Fitting a nanobody to a tetratricopeptide repeat protein

The starting design was a nanobody that rested all three of its binding loops, the CDRs, against a mostly helical face of a tetratricopeptide repeat protein from Nitrospira sp. Every structure and binding change described here came from computer prediction rather than lab measurement.

Target sequence: MTIKNGDAPDNISCVNRLTIQDCLERLRQLTDTLALCPTDIITRCELAALLERLGQHEEALANWNAALSSQPNNLMAREGSARCRQWMGRSLQFPS

Starting nanobody: QVQLQESGGGLVQAGGSLRLSCAASGTIRNALLMGWYRQAPGKERELVASILSKSLLDYADSVKGRFTISRDNAKNTVYLQMNSLKPEDTAVYYCAVIKNVDRIPRLGGGYWGQGTQVTVSS

Here is the predicted structure of the unmutated complex.
């Protein structure tokens, strides 16, 4: 295995052992892929999962829901959407 | 629009401490990346510290062990506690924010404050 620091490609690496630069690079890669292929469900779910682990629940929810627009029965995206909605429900304190 | 309001700079003796604050306002809640940069006269702007969302921190080697970055997501504010200050820490300190993932690939950067002067006398 010749993978260097900063070249780690898997999603576990971004949260558990990575620098901020590694996480930002992965986020850039995922968003670049989705700019070319907006309906790539695998990439969409990976982006949503990473955003959720970083505490970005509003953006994660938007990406889980984008995955569901393309594949309504995707279990990972349904579970992710539900988790993010629950988190945001606890955080909303304003009438509307 | 994000508006960044910095505070806490000033003049301090070597060995002293300062705490910088930067509040983000407008529509931003829970910004993705928040951080501090500094620029000394005649030098390029350099990263001092950054914090990604909640959990990942990064520091320039020159400030490790002396500076601590933190954030208060409820107040949408990032802090820089600067201890054991040295004359070489003298610079204008800028707050920087990247709001969300959509800004990472397109804009090449984030939002910046106007800067706050930190001067450390010997």
């Amino acid at each position: 295995m010749t993978i260097k620091n900063g070249d780690a490609p898997d999603n576990i690496s971004c949260v558990n052992r990575l620098t901020i630069q590694d996480c930002l690079e992965r986020l850039r890669q995922l968003t670049d892929t989705l700019a070319l292929c907006p309906t790539d469900i695998i990439t969409r779910c990976e982006l949503a999962a990473l955003l959720e682990r970083l505490g970005q629940h509003e953006e994660a929810l938007a990406n889980w829901n984008a995955a569901l627009s393309s594949q309504p029965n995707n279990l990972m995206a349904r579970e992710g959407s539900a988790r993010c909605r629950q988190w945001m429900g606890r955080s909303l304190q304003f009438p509307s | 629009q994000v508006q960044l309001q910095e505070s806490g700079g000033g003049l301090v003796q070597a060995g002293g401490s300062l705490r910088l604050s930067c509040a983000a306002s407008g529509t931003i809640r829970n910004a993705l990346l928040m951080g501090w940069y500094r620029q000394a006269p005649g030098k390029e702007r350099e990263l001092v510290a950054s914090i990604l969302s909640k959990s990942l921190l990064d520091y320039a080697d020159s400030v490790k062990g002396r500076f601590t970055i933190s954030r208060d997501n409820a107040k949408n504010t990032v802090y820089l506690q600067m201890n054991s200050l040295k004359p070489e820490d003298t610079a204008v300190y800028y707050c920087a924010v990247i709001k969300n993932v959509d800004r990472i690939p397109r804009l090449g950067g984030g939002y910046w404050g106007q800067g706050t002067q930190v001067t450390v006398s010997s």

Residues are numbered sequentially along each chain, not by an antibody scheme. The nanobody's Leu33, Leu52, Val101 and Ile104 covered a hydrophobic patch formed by the target's Ile20, Cys23, Leu24, Leu27, Leu51 and Leu54. At its polar edge, the nanobody's Asn30 hydrogen-bonded to the target's Gly55 and Gln56. The target's Glu59 bonded to the backbone of Val101, but also sat near the like charge of the nanobody's Asp102.

The first candidate changed leucine 33 to phenylalanine in CDR1 and leucine 56 to methionine in CDR2. Leu33 had rested on the target's Ile20, while Leu56 only grazed the patch. Predicted binding improved greatly, making this the running best. Phe33 reached both Ile20 and Leu24 on the target, and Met56 settled against Ile20, suggesting that a broad ring and a flexible chain together covered the patch more fully. The nanobody's Ser53 and Arg106 also gained hydrogen bonds to the target's Gln56 and Thr31, respectively.

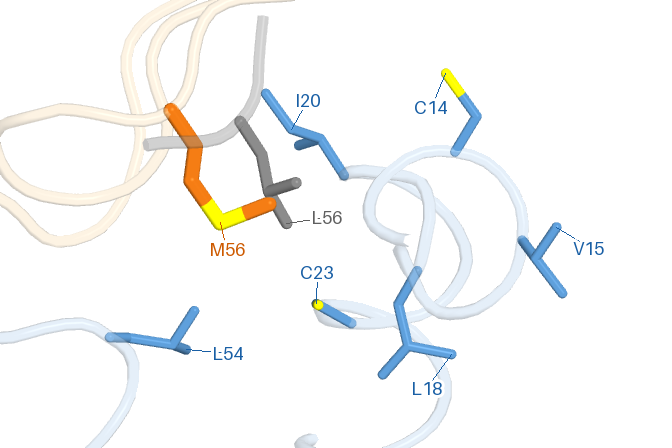
Leucine 56 (gray) to methionine (orange), with target residues including Leu18, Ile20 and Cys23 in blue. These views use one predicted model apiece and draw its polar contacts as dashes; some don't hold up in repeat predictions, and the text doesn't count them.

Next came phenylalanine 33 to tyrosine and serine 53 to tyrosine. Phe33 lay on the target's Ile20 and Leu24, and Ser53 hydrogen-bonded to its Gln56 and Leu54 backbone. Predicted binding was sharply reduced, and no reliable pose emerged. A hydroxyl on the hydrophobic patch or a bulky ring at position 53 could each have been responsible.

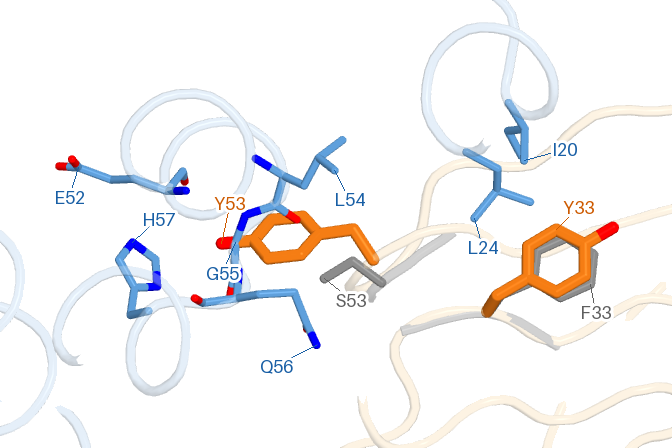
Tyrosines at 33 and 53, overlaid on the earlier pose near the target's Ile20, Leu24 and Gln56.

Two conservative CDR2 replacements followed, isoleucine 51 to leucine and leucine 52 to isoleucine. Ile51 just brushed the target's Ile20, whereas Leu52 nestled among its Ile20, Cys23, Leu24 and Leu54. The pair greatly reduced predicted binding. Ile52 no longer reached Cys23 or Leu24, and position 51 made no lasting contact. Isoleucine branches closer to the backbone than leucine, which probably suited this hollow less well.

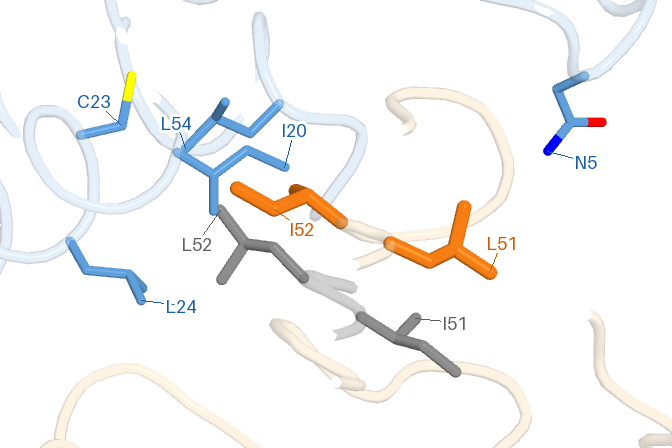
Leucine 52 to isoleucine and isoleucine 51 to leucine, with the target's Ile20, Cys23 and Leu24.

Another candidate combined asparagine 30 to tyrosine, serine 50 to lysine, leucine 52 to phenylalanine and arginine 106 to proline. Asn30 bonded through its backbone to the target's Gln56, Ser50 skimmed its Ile20, Leu52 filled the hollow, and Arg106 formed a salt bridge with the target's Asp32. Predicted binding was much reduced. With no trustworthy pose, crowding of the hollow and loss of the salt bridge were only possible explanations.

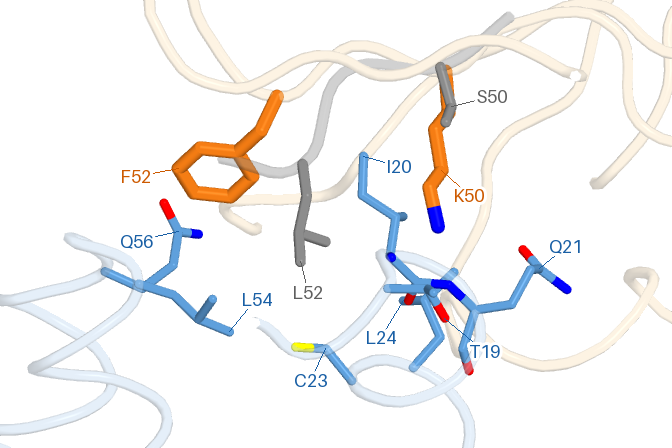
Phenylalanine at 52 and lysine at 50, overlaid on the earlier pose near the target's Ile20 and Cys23.

Leucine 32 to phenylalanine, phenylalanine 33 to methionine, leucine 52 to alanine and leucine 57 to threonine were tried together. Leu32 lay against the target's Leu27 and Gln56, Phe33 and Leu52 covered its Ile20 and Leu24, and Leu57 was peripheral. A large reduction in predicted binding followed, with the placement left uncertain. Alanine may have left the hollow empty, though the other replacements could also have contributed.

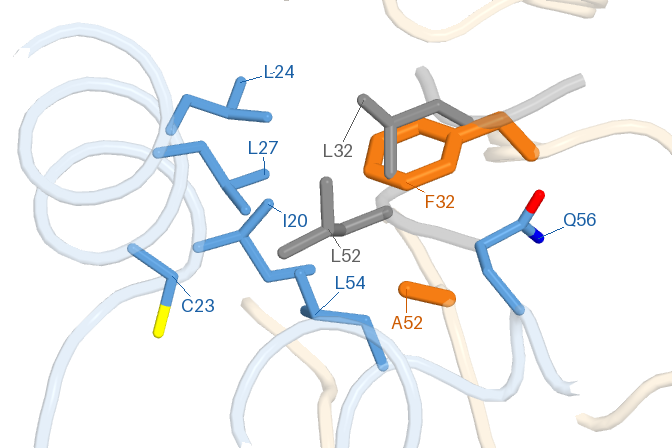
Leucine 32 to phenylalanine and leucine 52 to alanine, with the target's Cys23, Leu27 and Gln56.

Serine 53 to isoleucine was paired with proline 105 to arginine in CDR3. The serine bonded to the target's Leu54 and Gln56, and the proline lightly touched its Arg28. Predicted binding was heavily reduced, and the complex could not be modelled with confidence. Isoleucine has no hydroxyl to offer, and its branching may have crowded the loop.

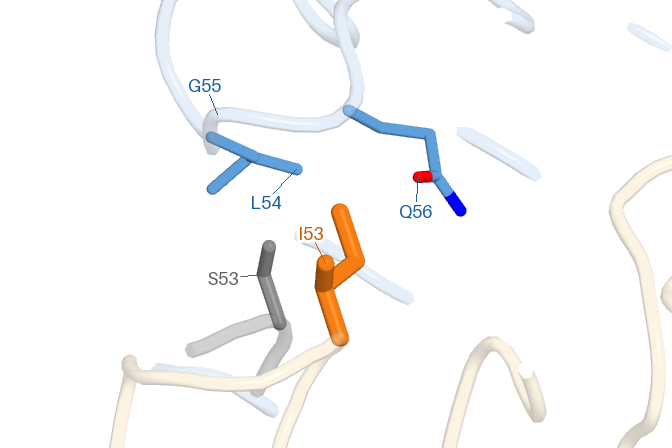
Serine 53 to isoleucine, with the target's Leu54, Gly55 and Gln56.

Then came serine 53 to glycine and lysine 54 to arginine. Ser53 held those same hydrogen bonds, while Lys54 had no consistent partner. Predicted binding improved, and both replacements joined the running best. Gly53 made little contact, but Arg54 formed a backbone-to-backbone hydrogen bond with the target's Leu54 and lay against its Gly55 and Trp87. The nanobody's Met56 also reached the target's Cys23. Glycine's flexibility may have let the loop settle so that arginine could meet the tryptophan ring.

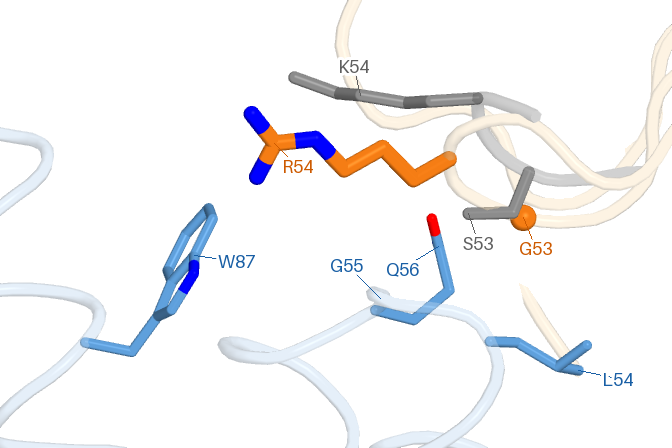
Serine 53 to glycine and lysine 54 to arginine, with the target's Leu54, Gly55 and Trp87.

The next candidate changed leucine 52 to tryptophan and leucine 57 to valine. Leu52 still occupied the hollow, and Leu57 scarcely met the target's Ile20. This reduced predicted binding severely. No dependable pose was found, plausibly because the double ring was too large for a space that fitted leucine.

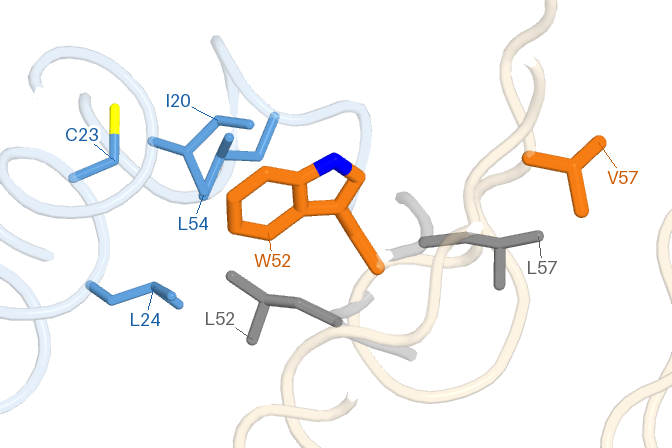
Leucine 52 to tryptophan and leucine 57 to valine, with the target's Ile20, Cys23 and Leu24.

Leucine 52 to isoleucine returned alongside arginine 54 to tyrosine, altering the residue in the hollow and the one against the target's Trp87. Predicted binding was greatly reduced, with no clear placement. The result fitted the idea that isoleucine filled the hollow poorly, although losing the arginine may have mattered too.

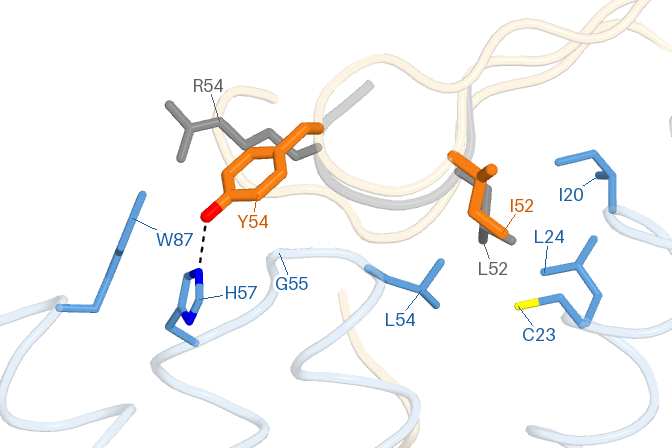
Leucine 52 to isoleucine and arginine 54 to tyrosine, with the target's Cys23, Leu54 and Trp87.

Leucine 57 to threonine was then combined with three CDR3 replacements: isoleucine 104 to leucine, proline 105 to arginine and glycine 110 to arginine. Ile104 pressed on the target's Leu24, Leu27 and Arg28, while the other three had little or no contact. Predicted binding was improved, and all four were carried forward. Leu104 kept the target's Leu24 and Leu27, Arg105 lay against its Thr31 and Asp32, and the nanobody's Asn100 met the target's Glu59. Thr57 stayed marginal and Arg110 found no regular partner. A positive side chain beside the acidic Asp32 was a plausible source of the gain, though no replacement was tested alone.

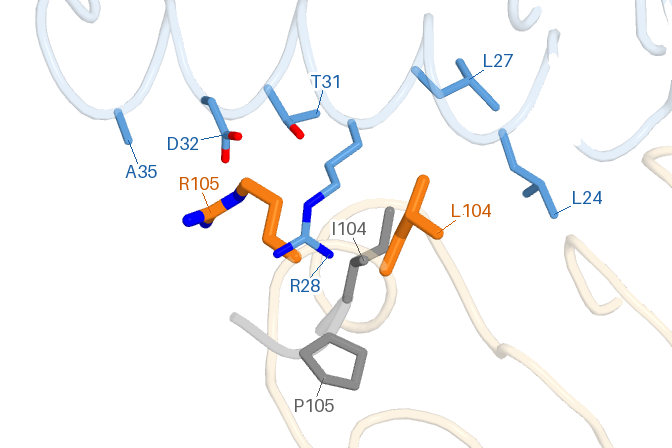
Isoleucine 104 to leucine and proline 105 to arginine, with the target's Leu27, Thr31 and Asp32.

A further candidate carried leucine 32 to histidine, leucine 52 to isoleucine, aspartate 58 to histidine and aspartate 102 to glutamate. Both leucines sat on the patch, Asp58 leaned on the target's Ile20, and Asp102 grazed its Glu59. Predicted binding was strongly reduced and the pose was unresolved. Disturbing two hydrophobic contacts at once was a likely cause.

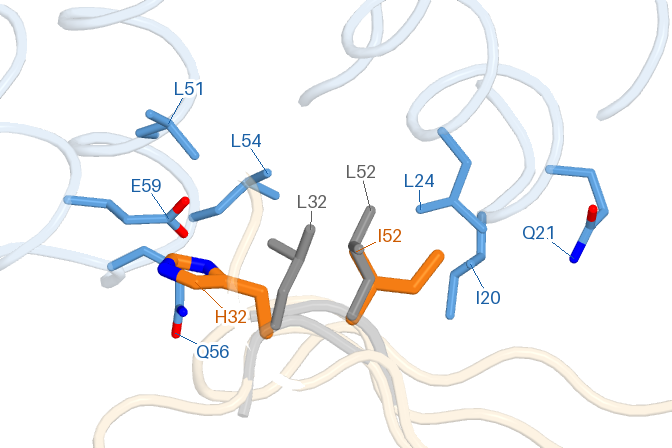
Histidine at 32 and isoleucine at 52, overlaid on the earlier pose near the target's Ile20, Leu54 and Gln56.

Glycine 53 to leucine came with arginine 105 to leucine. The glycine lay lightly by the target's Leu54 and Gln56, and the arginine against its Thr31 and Asp32. The outcome was a steep reduction in predicted binding, without a credible pose. Added bulk in CDR2, lost charge in CDR3, or both might explain it.

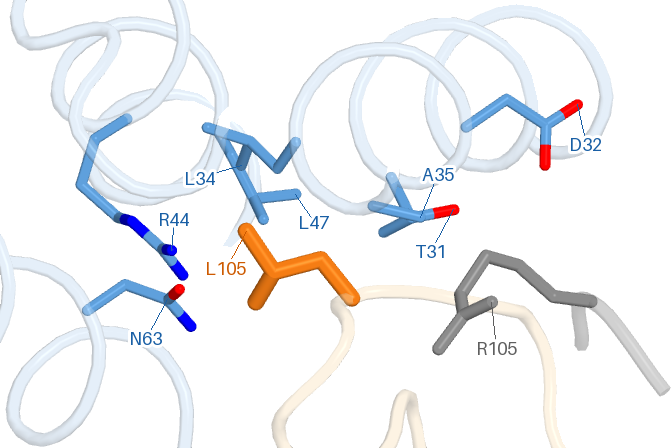
Arginine 105 to leucine, overlaid on the earlier pose near the target's Thr31 and Asp32.

Arginine 29 to serine and asparagine 100 to glycine followed. Arg29 had no stable contact, and Asn100 rested on the target's Glu59. Predicted binding was essentially unchanged, so the running best stood. Gly100 hardly reached Glu59, and the nanobody's Asp102 now lay near that like charge. Apparently neither original side chain contributed much.

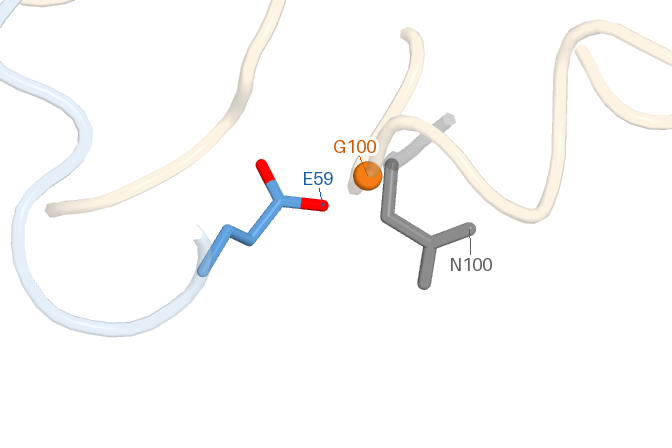
Asparagine 100 to glycine, with the target's Glu59.

The next set was serine 50 to glycine, threonine 57 to alanine, valine 101 to isoleucine and leucine 104 to phenylalanine. The first two skimmed the target's Ile20, Val101 sat among its Leu27, Thr31, Leu51 and Glu59, and Leu104 covered its Leu24 and Leu27. Predicted binding was reduced. Ile101 traded the target's Leu51 for Leu47, and Phe104 added its Arg28, but the nanobody's Asn100 and Arg105 lost their hold on the target's Glu59 and Asp32. The larger side chains may have nudged CDR3 out of position.

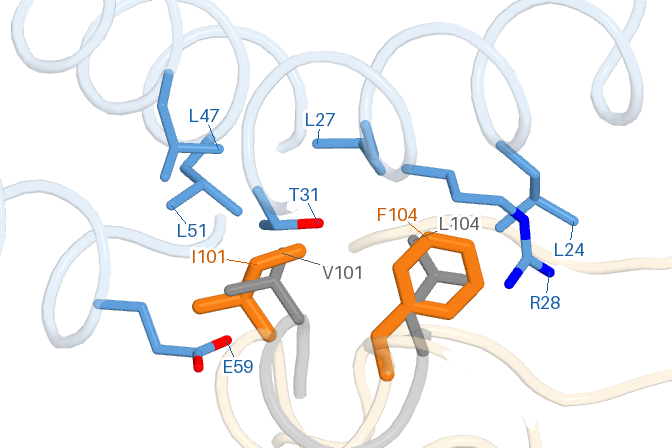
Valine 101 to isoleucine and leucine 104 to phenylalanine, with the target's Leu27, Arg28 and Leu47.

Phenylalanine 33 to threonine was tried with glycine 53 to serine. The ring covered the target's Ile20 and Leu24, while the glycine brushed its Leu54 and Gln56. Predicted binding was reduced by a wide margin. The nanobody adopted a different pose, with Thr33 making no persistent contact. Since serine had been tolerated at 53 earlier, losing the ring seemed the likelier cause.

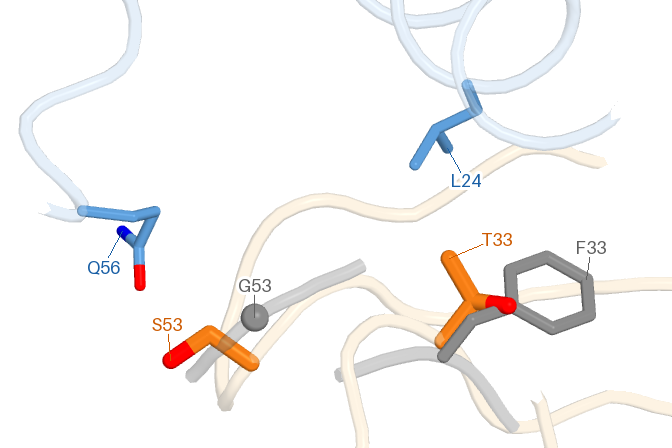
Threonine at 33 and serine at 53 near the target's Leu24 and Gln56, with the earlier nanobody overlaid.

Another pair was leucine 32 to glutamine and serine 50 to tyrosine. Leu32 touched the target's Leu27 and Gln56, and Ser50 only just reached its Ile20. These greatly reduced predicted binding and left the pose in doubt. Glutamine may have been too polar for Leu27, or tyrosine too large for position 50.

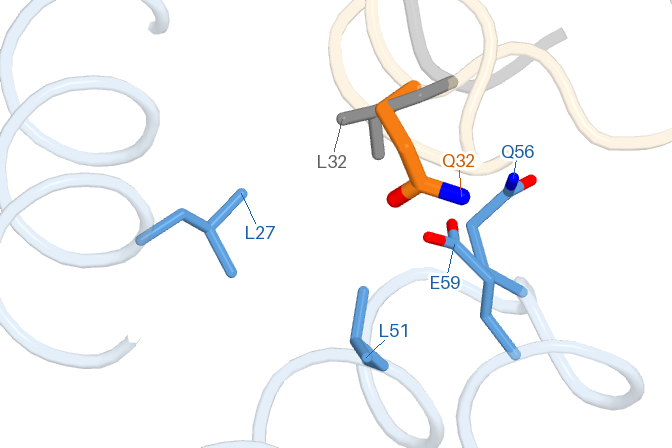
Leucine 32 to glutamine, overlaid on the earlier pose near the target's Leu27 and Gln56.

Arginine 29 to serine then accompanied leucine 32 to serine. Of the two, only Leu32 engaged the target, at Leu27 and Gln56. Predicted binding was sharply reduced, and no convincing pose formed. Because Ser29 had appeared harmless before, this pointed to the loss of leucine's hydrophobic contact.

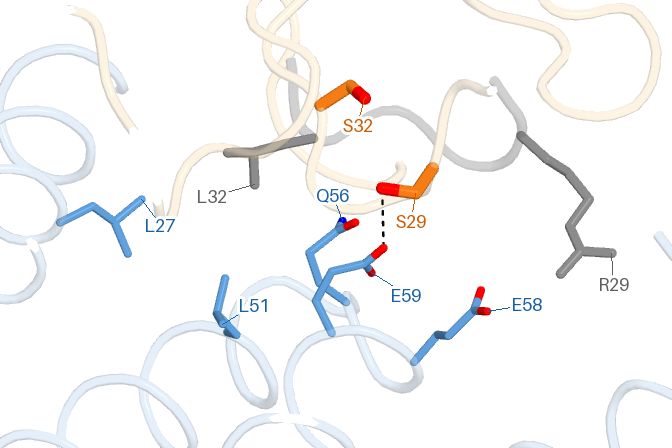
Serines replacing Arg29 and Leu32, with the target's Leu27, Leu51 and Gln56.

One candidate brought together arginine 29 to lysine, alanine 31 to valine, serine 50 to valine and glycine 53 to alanine. Arg29 had no fixed partner, Ala31 and Gly53 grazed the target's Gln56, and Ser50 its Ile20. Predicted binding was much reduced, with no reliable structure. Such faint contacts did not explain the loss, though the small residues may have had little room to grow.

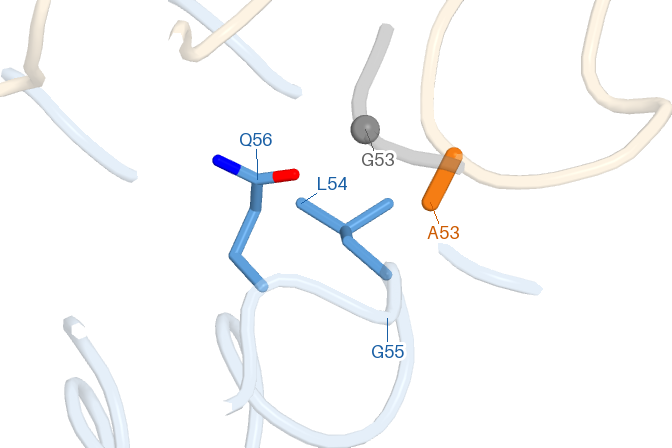
Glycine 53 to alanine, overlaid on the earlier pose near the target's Leu54, Gly55 and Gln56.

Alanine 31 to methionine, leucine 32 to isoleucine, aspartate 58 to asparagine and arginine 105 to tyrosine made up another candidate. The old residues met the target at Gln56 (faintly), Leu27 and Gln56, Ile20, and Thr31 and Asp32, respectively. Predicted binding was heavily reduced. The pose shifted: Tyr105 lay among the target's Leu27, Leu47, Leu51 and Glu59, while the nanobody's Ile32 lost Leu27 and its Asn30 lost the bond to Gln56. The tyrosine may have drawn CDR3 toward a different site at the expense of CDR1.

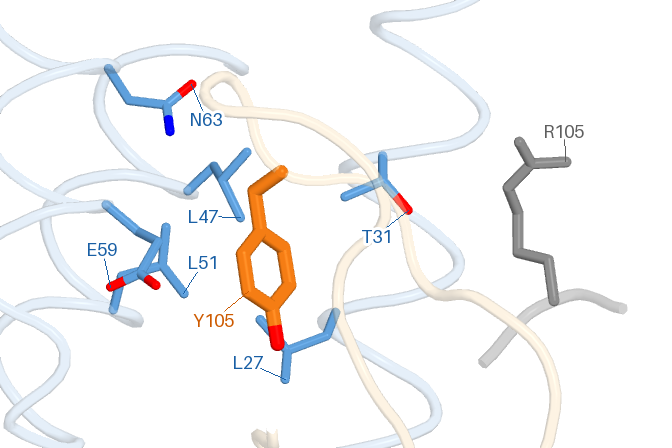
Arginine 105 to tyrosine near the target's Leu27, Leu47 and Glu59, with the earlier nanobody overlaid.

The best design overall was therefore the tenth candidate, which differed from the start by Phe33, Gly53, Arg54, Met56, Thr57, Leu104, Arg105 and Arg110. Its predicted binding was greatly improved over the starting design, and its interface was modelled with confidence.

Final nanobody: QVQLQESGGGLVQAGGSLRLSCAASGTIRNALFMGWYRQAPGKERELVASILGRSMTDYADSVKGRFTISRDNAKNTVYLQMNSLKPEDTAVYYCAVIKNVDRLRRLGGRYWGQGTQVTVSS

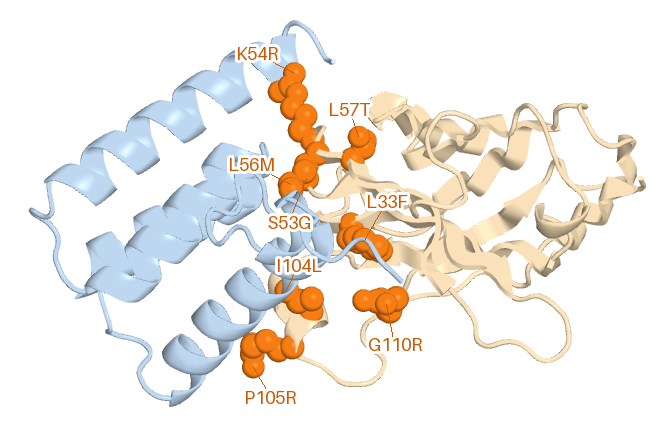
The final complex, with the target pale blue, the nanobody pale orange and the changed side chains as orange spheres.

Against this target, the predictions favored closely fitted hydrophobic side chains over the patch around its Ile20, Leu24 and Leu27: leucine at nanobody positions 32 and 52, phenylalanine at 33, methionine at 56, valine at 101 and leucine at 104. Around that core, they favored glycine at 53, arginines at 54 and 105 facing the target's Trp87 and Asp32, and backbone hydrogen bonds from positions 30, 54 and 101 to the target's Gln56, Leu54 and Glu59. Positions 29 and 100 appeared more forgiving.

Because replacements always came in groups, advice on any one position remains an inference. Still, the predictions consistently disfavored candidates that replaced Leu52, even with isoleucine, put polar side chains at 32 or 33, or added bulk at 50 or 53.